The starting design was a 121-residue nanobody that sat against a mostly helical face of an archaeal VapC ribonuclease, with all three CDRs taking part. Every statement about binding here traces back to a computed assessment of the interface, and the structures were likewise predicted rather than measured.

Target sequence: MPVVDTEFLFALSPGDPRHGRALRLLSMKGLKVPDTALLEFQVVLRARGRKPGEIAAAMNALKHVFKSYRVREVSTIGTELFVRQAELEEKYGLSYFDSMIAASALAVDGVIVSDDRAFDRVPGLRRIPLG

Starting nanobody: EVQLVESGGGVVQPGGSLRLSCAASGFSISTAFMYWYRQAAGIERELIASILWTGAAFYVKSVKGRFTISRDNSENTMYLQMNSLRAEDTGLYYCATLDLSGGWGDARLHWGQGTLVTVSS

Predicted structure:
Amino acid sequence: MPVVDTEFLFALSPGDPRHGRALRLLSMKGLKVPDTALLEFQVVLRARGRKPGEIAAAMNALKHVFKSYRVREVSTIGTELFVRQAELEEKYGLSYFDSMIAASALAVDGVIVSDDRAFDRVPGLRRIPLG
Amino acid sequence: EVQLVESGGGVVQPGGSLRLSCAASGFSISTAFMYWYRQAAGIERELIASILWTGAAFYVKSVKGRFTISRDNSENTMYLQMNSLRAEDTGLYYCATLDLSGGWGDARLHWGQGTLVTVSS
């Protein structure tokens, strides 16, 4: 079953226009959240000036959502992942975090839920749009 | 304007119970992330319980089984039922919400003023 990208996590906000679609996909069994997407999520919050207490509250909220919808988190980070990340960035022109998340998806089952068409450039990676 | 007003604090003996209320205005708790924090003297404010819009609740280990978070969407009010109170539960109790109106990237915590709970003989 597929991994999700960081934009999927942002869509879980009730005010996001993709919210209804994201919740529908969360009801699918077997969705996985890679540690690379969680890393980018919290990095984006920090880059936007969120304080550590606010980031902790937001990560707690995501944890509740994952438990309620039986979403699994998967660990993919390691030196091999970063070798693959750098290769994908160089070969296919993916952004830094997109190449990490693509590497995570390839390490799991090669399927990613995302509206970002940049992932279509990666051989062996299949993209399922949010809809 | 987002406002949170806690009430129900007081003095209680060990083993006693209290029910805290958090009345919200300026937003609907039915679509919000809601939290209870506490602050004991000399300690930073700590998260103790939270409730998701689905009604799912989370508790830290020290209060799990003794405290129950709940909400009444029609009254726009969150509650914390505190049972089997201990001296270590003494502190200032705050409700909070994570304001996601600008999305996750602009998330801010909004706090109430707090209500004091004292557990003593």
């Amino acid at each position: 079953m597929p991994v999700v990208d960081t934009e999927f996590l942002f869509a879980l906000s009730p005010g996001d226009p993709r919210h209804g679609r994201a919740l529908r996909l969360l009801s699918m069994k077997g969705l996985k959240v890679p540690d690379t997407a969680l890393l980018e999520f919290q990095v984006v919050l920090r880059a936007r000036g969120r304080k550590p207490g606010e980031i902790a509250a937001a990560m707690n909220a995501l944890k509740h959502v994952f438990k309620s919808y039986r979403v699994r988190e998967v660990s993919t980070i390691g030196t091999e992942l970063f070798v693959r990340q750098a290769e994908l960035e160089e070969k296919y022109g993916l952004s830094y975090f997109d190449s990490m998340i693509a590497a995570s998806a390839l390490a799991v089952d090669g399927v990613i839920v995302s509206d970002d068409r940049a992932f279509d450039r990666v051989p062996g990676l299949r993209r399922i749009p949010l809809g | 304007e987002v406002q949170l007003v806690e009430s129900g604090g007081g003095v209680v003996q060990p083993g006693g119970s209290l029910r805290l209320s958090c009345a919200a205005s300026g937003f609907s708790i039915s679509t919000a992330f809601m939290y209870w924090y506490r602050q004991a003297a000399g300690i930073e404010r700590e998260l103790i319980a939270s409730i998701l819009w689905t009604g799912a609740a989370f508790y830290v280990k020290s209060v799990k089984g003794r405290f129950t978070i709940s909400r009444d969407n029609s009254e726009n009010t969150m509650y914390l039922q505190m049972n089997s109170l201990r001296a270590e539960d003494t502190g200032l109790y705050y409700c909070a919400t994570l304001d996601l109106s600008g999305g996750w990237g602009d998330a801010r915590l909004h706090w109430g003023q707090g209500t004091l709970v004292t557990v003593s003989s």

Numbering runs sequentially along each chain, with no antibody scheme applied. In CDR3, Trp104 lay among the target's Phe10, Ser13, Phe41, Ala58, Ala61 and Leu62, while the backbone of Gly105 and Ala107 hydrogen-bonded to target Arg50. The binder's Phe33, Tyr35, Leu52 and Leu98 lined the target helix from Ala57 to Val65, and its Trp53 reached target Pro14, His19 and Val65. Each trial was compared with the parent, meaning the best design up to that point.

The first trial was Ala107Asp, at a CDR3 residue whose backbone bonded to target Arg50. Swapped into the parent, the edit was predicted to impair binding severely, and it was dropped. The variant could not be placed reliably on the target, so there were no new contacts to interpret. A nearby arginine was evidently not enough to make an acid welcome.

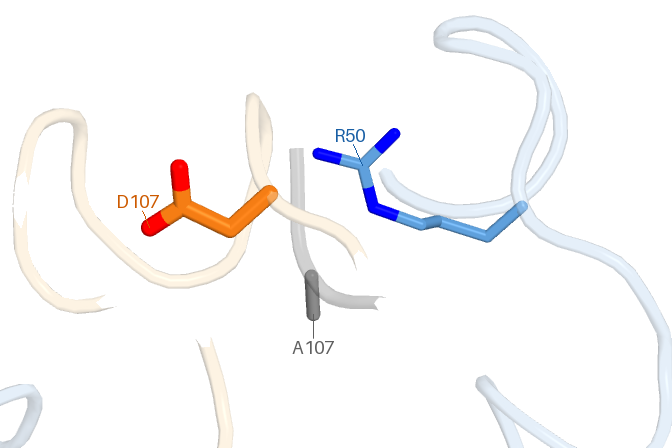
Ala107Asp beside target Arg50, with the old side chain in gray, the new one in orange and target residues in blue. Throughout, dashed lines are the polar contacts of just the one model drawn; only those that persist from model to model count as bonds in the text.

Leu100Ile changed a CDR3 leucine that only grazed target Ser13 and Pro14. With this edit applied, predicted binding stayed about flat, and the parent was kept. The isoleucine settled against both residues, but binder Trp53 lost touch with Pro14, so one contact may simply have been traded for another.

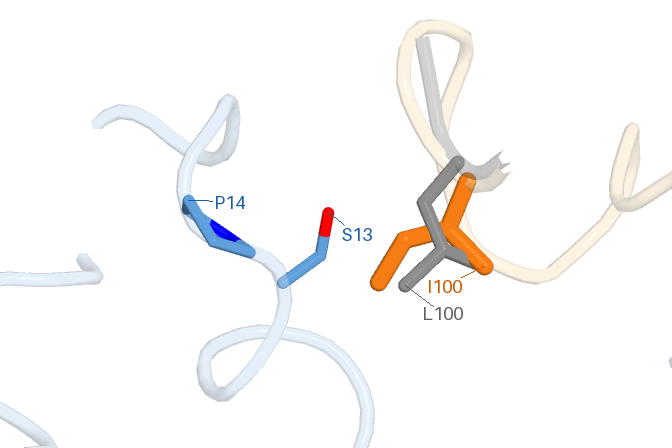
Leu100Ile with target Ser13 and Pro14.

Ala56Ser added a hydroxyl to a CDR2 residue that just brushed target Ser68. Compared with the parent, this binder showed a gain in predicted affinity and became the new parent. The serine hydrogen-bonded to Ser68 and, through its backbone, to target His64, although binder Trp53 came off Val65. A small polar side chain probably suited these polar neighbors, offering hydrogen bonds for little added bulk.

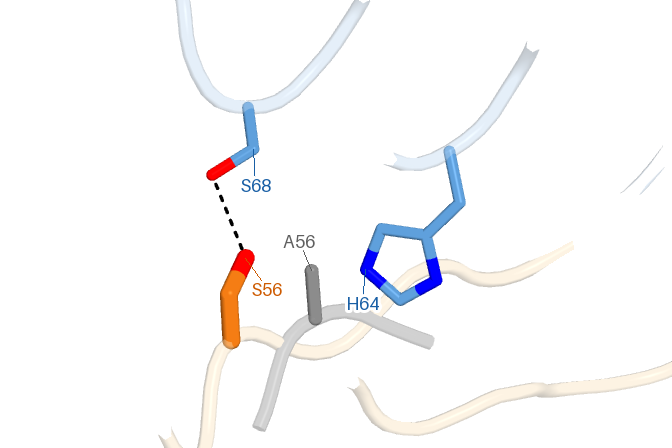
Ala56Ser with target His64 and Ser68.

Phe58Glu replaced a CDR2 ring that, in this parent, rested on target Lys63, His64 and Lys67. In terms of modelled binding, the edit left the binder on par with the parent, and it was not kept. The glutamate formed salt bridges with both lysines and still lay against His64. However, the bond from binder Ser56 to Ser68 disappeared, as did the packing of binder Leu47 on Asn60 and Leu109 on Glu54. Those losses may have cancelled any benefit from the paired charges.

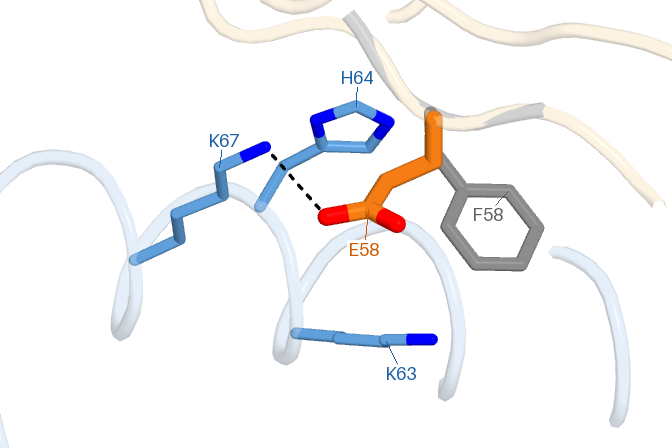
Phe58Glu with target Lys63, His64 and Lys67, the old binder superimposed on the new pose.

Ala107Ser returned to the alanine whose backbone held target Arg50. Honestly, this mutant looked like a wash in the prediction, and the alanine stayed. Serine preserved the backbone bond, and binder Trp53 regained Val65. The position apparently had room for a small neutral hydroxyl but little use for it.

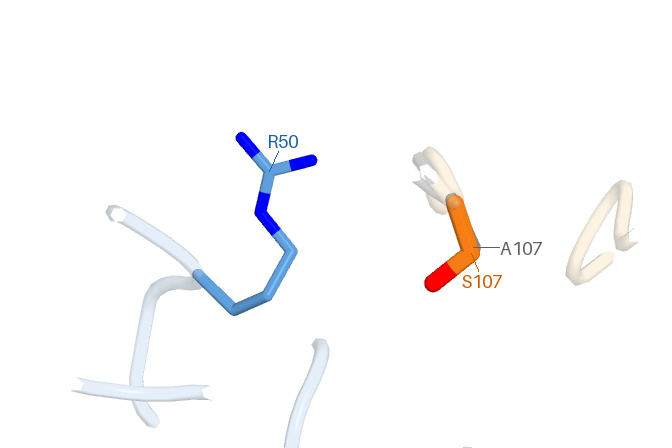
Ala107Ser with target Arg50.

Trp104Leu put a smaller aliphatic side chain in place of the CDR3 tryptophan, which hydrogen-bonded to the backbone of target Leu9 and Phe10 and nestled among Phe10, Ser13, Phe41, Ala58, Ala61 and Leu62. Introduced into the parent, it sharply weakened computed binding and was rejected. Leucine kept only Phe10. Binder Phe33 picked up Pro14, but Gly105 lost its bond to target Arg50 and Leu109 left target Glu54. Being hydrophobic was seemingly not enough, since leucine has neither the broad face of an indole nor its NH donor.

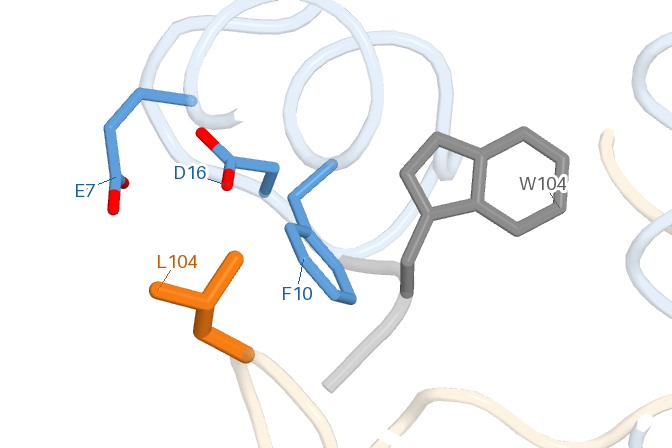
Trp104Leu with target Glu7, Phe10 and Asp16, the old binder superimposed on the new pose.

Trp104Thr exchanged the same tryptophan, seated between target Phe10, Phe41 and their neighbors, for a short polar residue. Predicted binding went down, so the parent stood. Threonine made only glancing contact with target Asp16, Arg18 and Arg48. Binder Phe33 now met Ser13 and Pro14, and binder Trp53 met Leu23, while the bonds from Ser56 to target Ser68 and Gly105 to target Arg50 were lost. This suggested that the nanobody shifted once nothing filled the pocket.

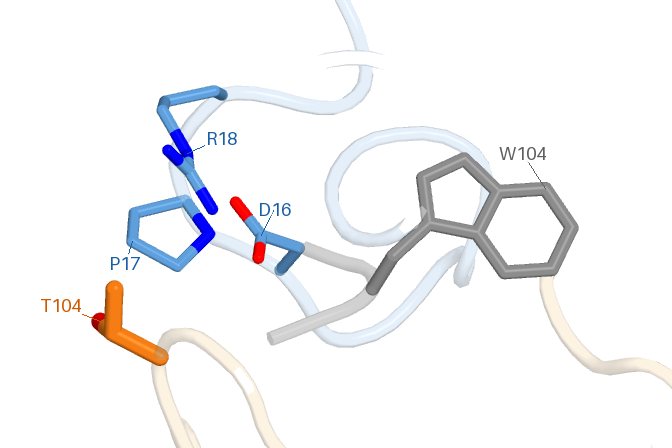
Trp104Thr with target Asp16, Pro17 and Arg18, the old binder superimposed on the new pose.

Phe33Tyr added a hydroxyl to the CDR1 ring lying on target Ala61 and His64. Relative to the parent, the binder gained predicted affinity, and the edit was carried forward alongside Ala56Ser. Tyrosine kept that packing, extended it to Asn60 and hydrogen-bonded to His64. Binder Thr31, Trp53 and Trp104 also picked up target Pro14, Val65 and Leu12, respectively. In exchange, binder Tyr35 and Ser50 lost their hydrogen bonds to Ala57 and His64, and binder Leu47 left Asn60. Keeping the ring while adding a polar tip was the likely advantage, though the surrounding adjustments may have contributed.

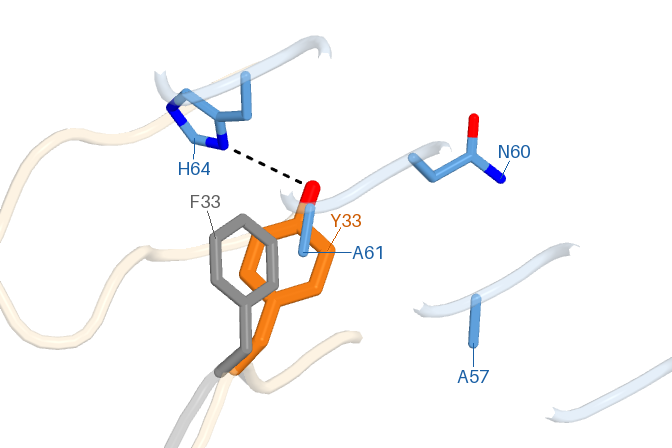
Phe33Tyr with target Ala57, Asn60, Ala61 and His64.

Phe58Glu was then tried on the new parent, where the phenylalanine only skimmed target His64. For expected binding, the variant was again level with the parent and was set aside. Glutamate lay against His64 and Lys67 and formed a salt bridge with the lysine. Meanwhile, His64 gained a hydrogen bond from binder Ser50 and lost the one from Tyr33, which looked like another even exchange.

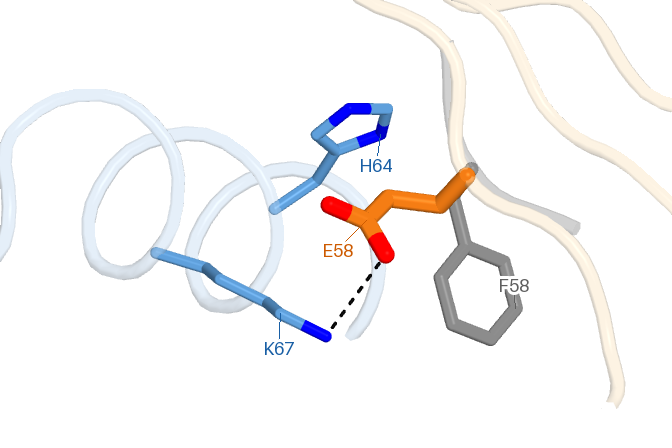
Phe58Glu with target His64 and Lys67.

Asp106Gly removed a CDR3 side chain that formed a salt bridge with target Arg48. Frankly, the modelled mutant looked no better and no worse, and the aspartate was retained. Glycine lost the bridge and was left with a faint contact to target Arg50. The charge pair probably contributed little overall, as often happens when water competes for both partners.

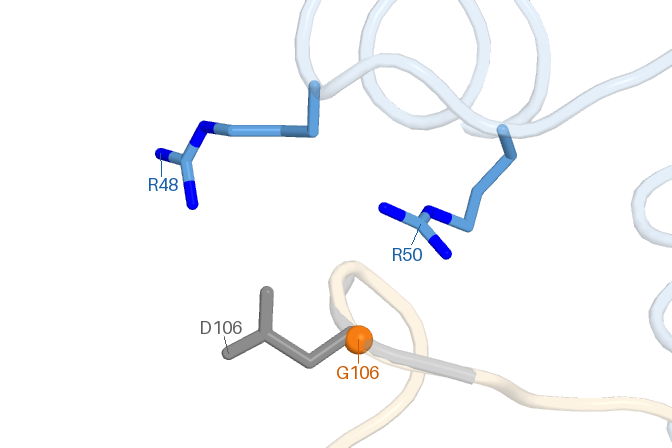
Asp106Gly with target Arg48 and Arg50.

Ala107Asp came up again, now with Ser56 and Tyr33 in place and the alanine backbone still bonded to target Arg50. Placed in this parent, it was predicted to damage binding badly and was discarded. Aspartate lost the backbone bond and hardly reached Arg50. Binder Trp104 also lost Leu12 and Leu62, and Trp53 lost the hydrogen bond it made to target His19 in this parent. A carboxylate held so close to the backbone may have disturbed the loop that seats Trp104.

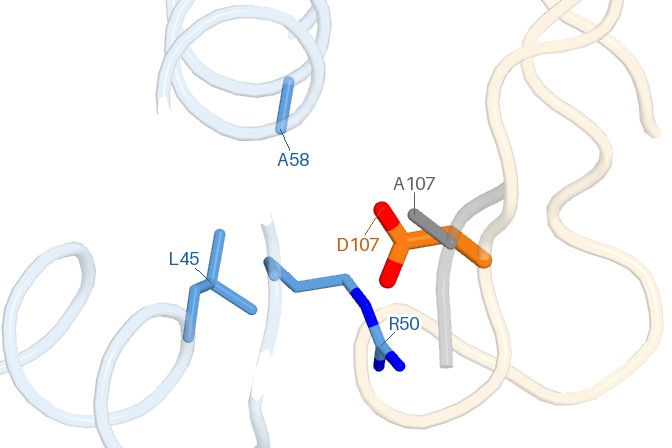
Ala107Asp with target Leu45, Arg50 and Ala58.

Leu109Ile moved the branch point of a CDR3 side chain resting on target Ala57. With the edit in place, computed binding held roughly steady, and the parent was unchanged. Isoleucine kept Ala57 and added Glu54, suggesting that either aliphatic shape could cover this patch.

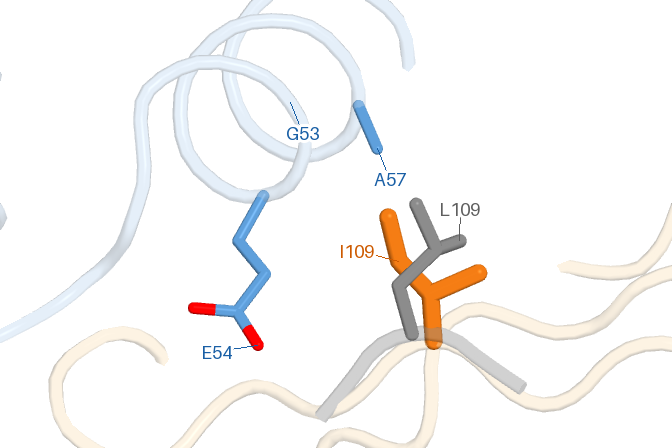
Leu109Ile with target Gly53, Glu54 and Ala57.

Ala107Glu put a longer acid at the position whose backbone bonded to target Arg50. Against the parent, this binder showed a loss of predicted affinity and was not kept. Glutamate preserved the bond and lay along Arg50, and other contacts appeared, including a backbone bond from binder Trp104 to Arg48. Yet, as with aspartate, Trp104 lost target Leu12 and Leu62, and Trp53 lost its bond to target His19. Both acids seemed to unsettle the tryptophans, with glutamate perhaps doing less harm because it holds its charge farther from the loop.

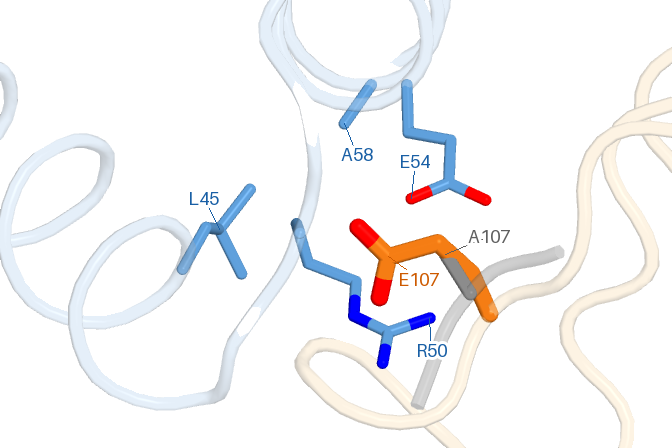
Ala107Glu with target Leu45, Arg50, Glu54 and Ala58.

Tyr35Lys placed a positive charge in CDR1, where the tyrosine by now had only marginal contact with target Ala57. As far as predicted binding went, it roughly tied with the parent and was not adopted. Lysine was just as loosely engaged with Ala57. Binder Phe58 gained packing on His64 and Lys67, while Ser56 lost its bonds to target His64 and Leu109 left target Ala57. Position 35 appeared to carry little of the load in this parent.

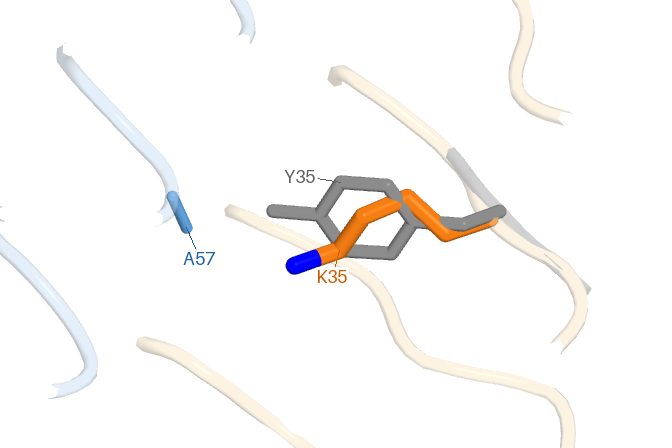
Tyr35Lys with target Ala57.

Trp53Val shrank the CDR2 residue that covered target Pro14, His19 and Val65 and hydrogen-bonded to His19. This mutant looked like a big step backward in the prediction, and the tryptophan stayed. Valine reached only Pro14. Binder Thr31 lost that proline and Tyr33 let go of target His64, and new contacts from binder Tyr35, Ser50 and Phe58 did not compensate. Valine was probably too short to span the patch, and its side chain cannot hydrogen-bond.

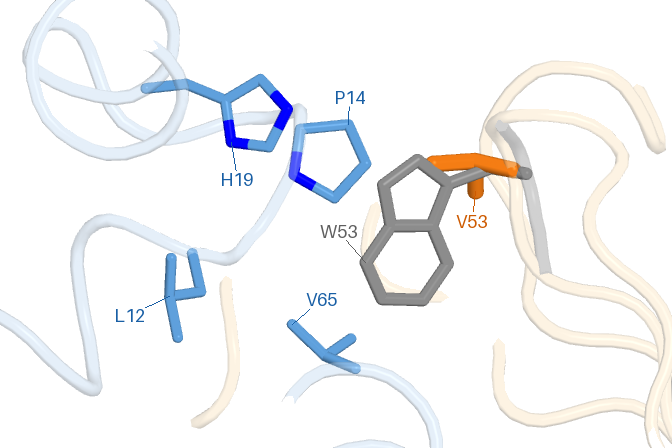
Trp53Val with target Leu12, Pro14, His19 and Val65.

Trp104Ile replaced the indole that bonded to the backbone of target Leu9 and Phe10, in a pocket that now included Leu12. Built into the parent, the edit greatly impaired modelled binding and was rejected. No trustworthy bound arrangement emerged, so contacts could not explain the result, although it agreed with a need for a large, flat side chain here.

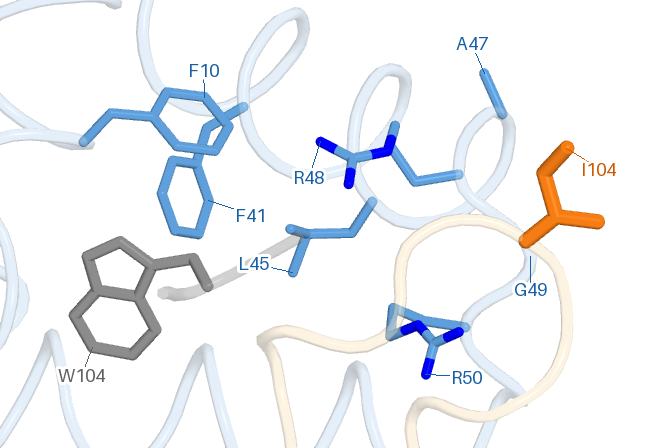
Trp104Ile with target Phe10, Phe41, Leu45 and Ala47 through Arg50, the variant superimposed on the earlier design's pose.

Trp104Pro swapped that same residue, with its backbone partners and its packing around target Phe10 and Phe41, for a small rigid ring. With this edit, predicted binding fell steeply, and the parent was kept. Proline touched only Phe10. Binder Tyr35, Leu100 and Arg108 gained contacts, but Trp53 lost its bond to target His19 and Leu98 left target Ala57. As with the other replacements, a vacated pocket was the likeliest cause, and proline may also have constrained the loop.

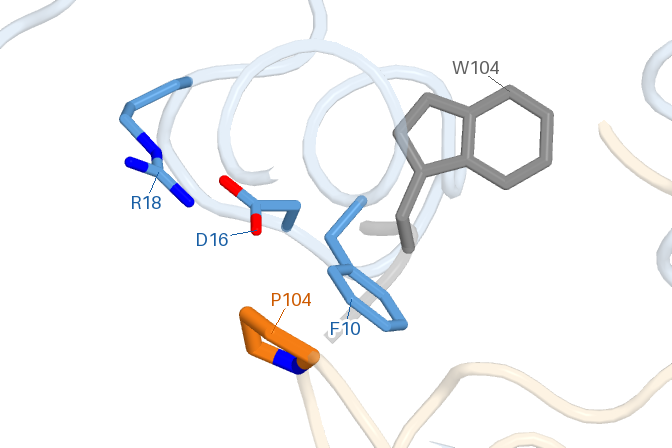
Trp104Pro with target Phe10, Asp16 and Arg18, the old binder superimposed on the new pose.

The best design overall was Phe33Tyr+Ala56Ser. It was predicted to bind far better than the starting nanobody, and its interface was modelled with confidence.

Final nanobody: EVQLVESGGGVVQPGGSLRLSCAASGFSISTAYMYWYRQAAGIERELIASILWTGSAFYVKSVKGRFTISRDNSENTMYLQMNSLRAEDTGLYYCATLDLSGGWGDARLHWGQGTLVTVSS

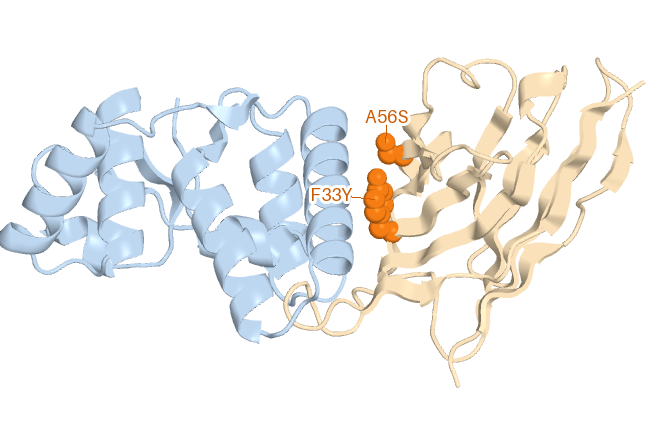
The whole final complex, with the target in pale blue, the binder in pale orange and the side chains from Phe33Tyr+Ala56Ser as orange spheres.

For this target, the predictions favored a binder built around two tryptophans. Trp104 filled the largely hydrophobic pocket formed by target Phe10, Leu12, Phe41, Ala58, Ala61 and Leu62 and bonded to the adjoining backbone, and leucine, isoleucine, threonine and proline all fell short of it. Trp53 spanned target Pro14, His19 and Val65, which valine could not do. The predicted gains came from modest hydroxyl additions near target His64: an aromatic ring with a polar tip at binder position 33, and a small hydrogen-bonding residue at 56.

The predictions also favored keeping binder position 107 small and neutral, as alanine or serine, with its backbone bonded to target Arg50. Binder positions 35, 58, 100, 106 and 109 tolerated the edits tried without benefit, even when a salt bridge was added or removed. What the predictions argued against was shrinking either tryptophan or placing an acid at 107, however inviting the neighboring arginine looked.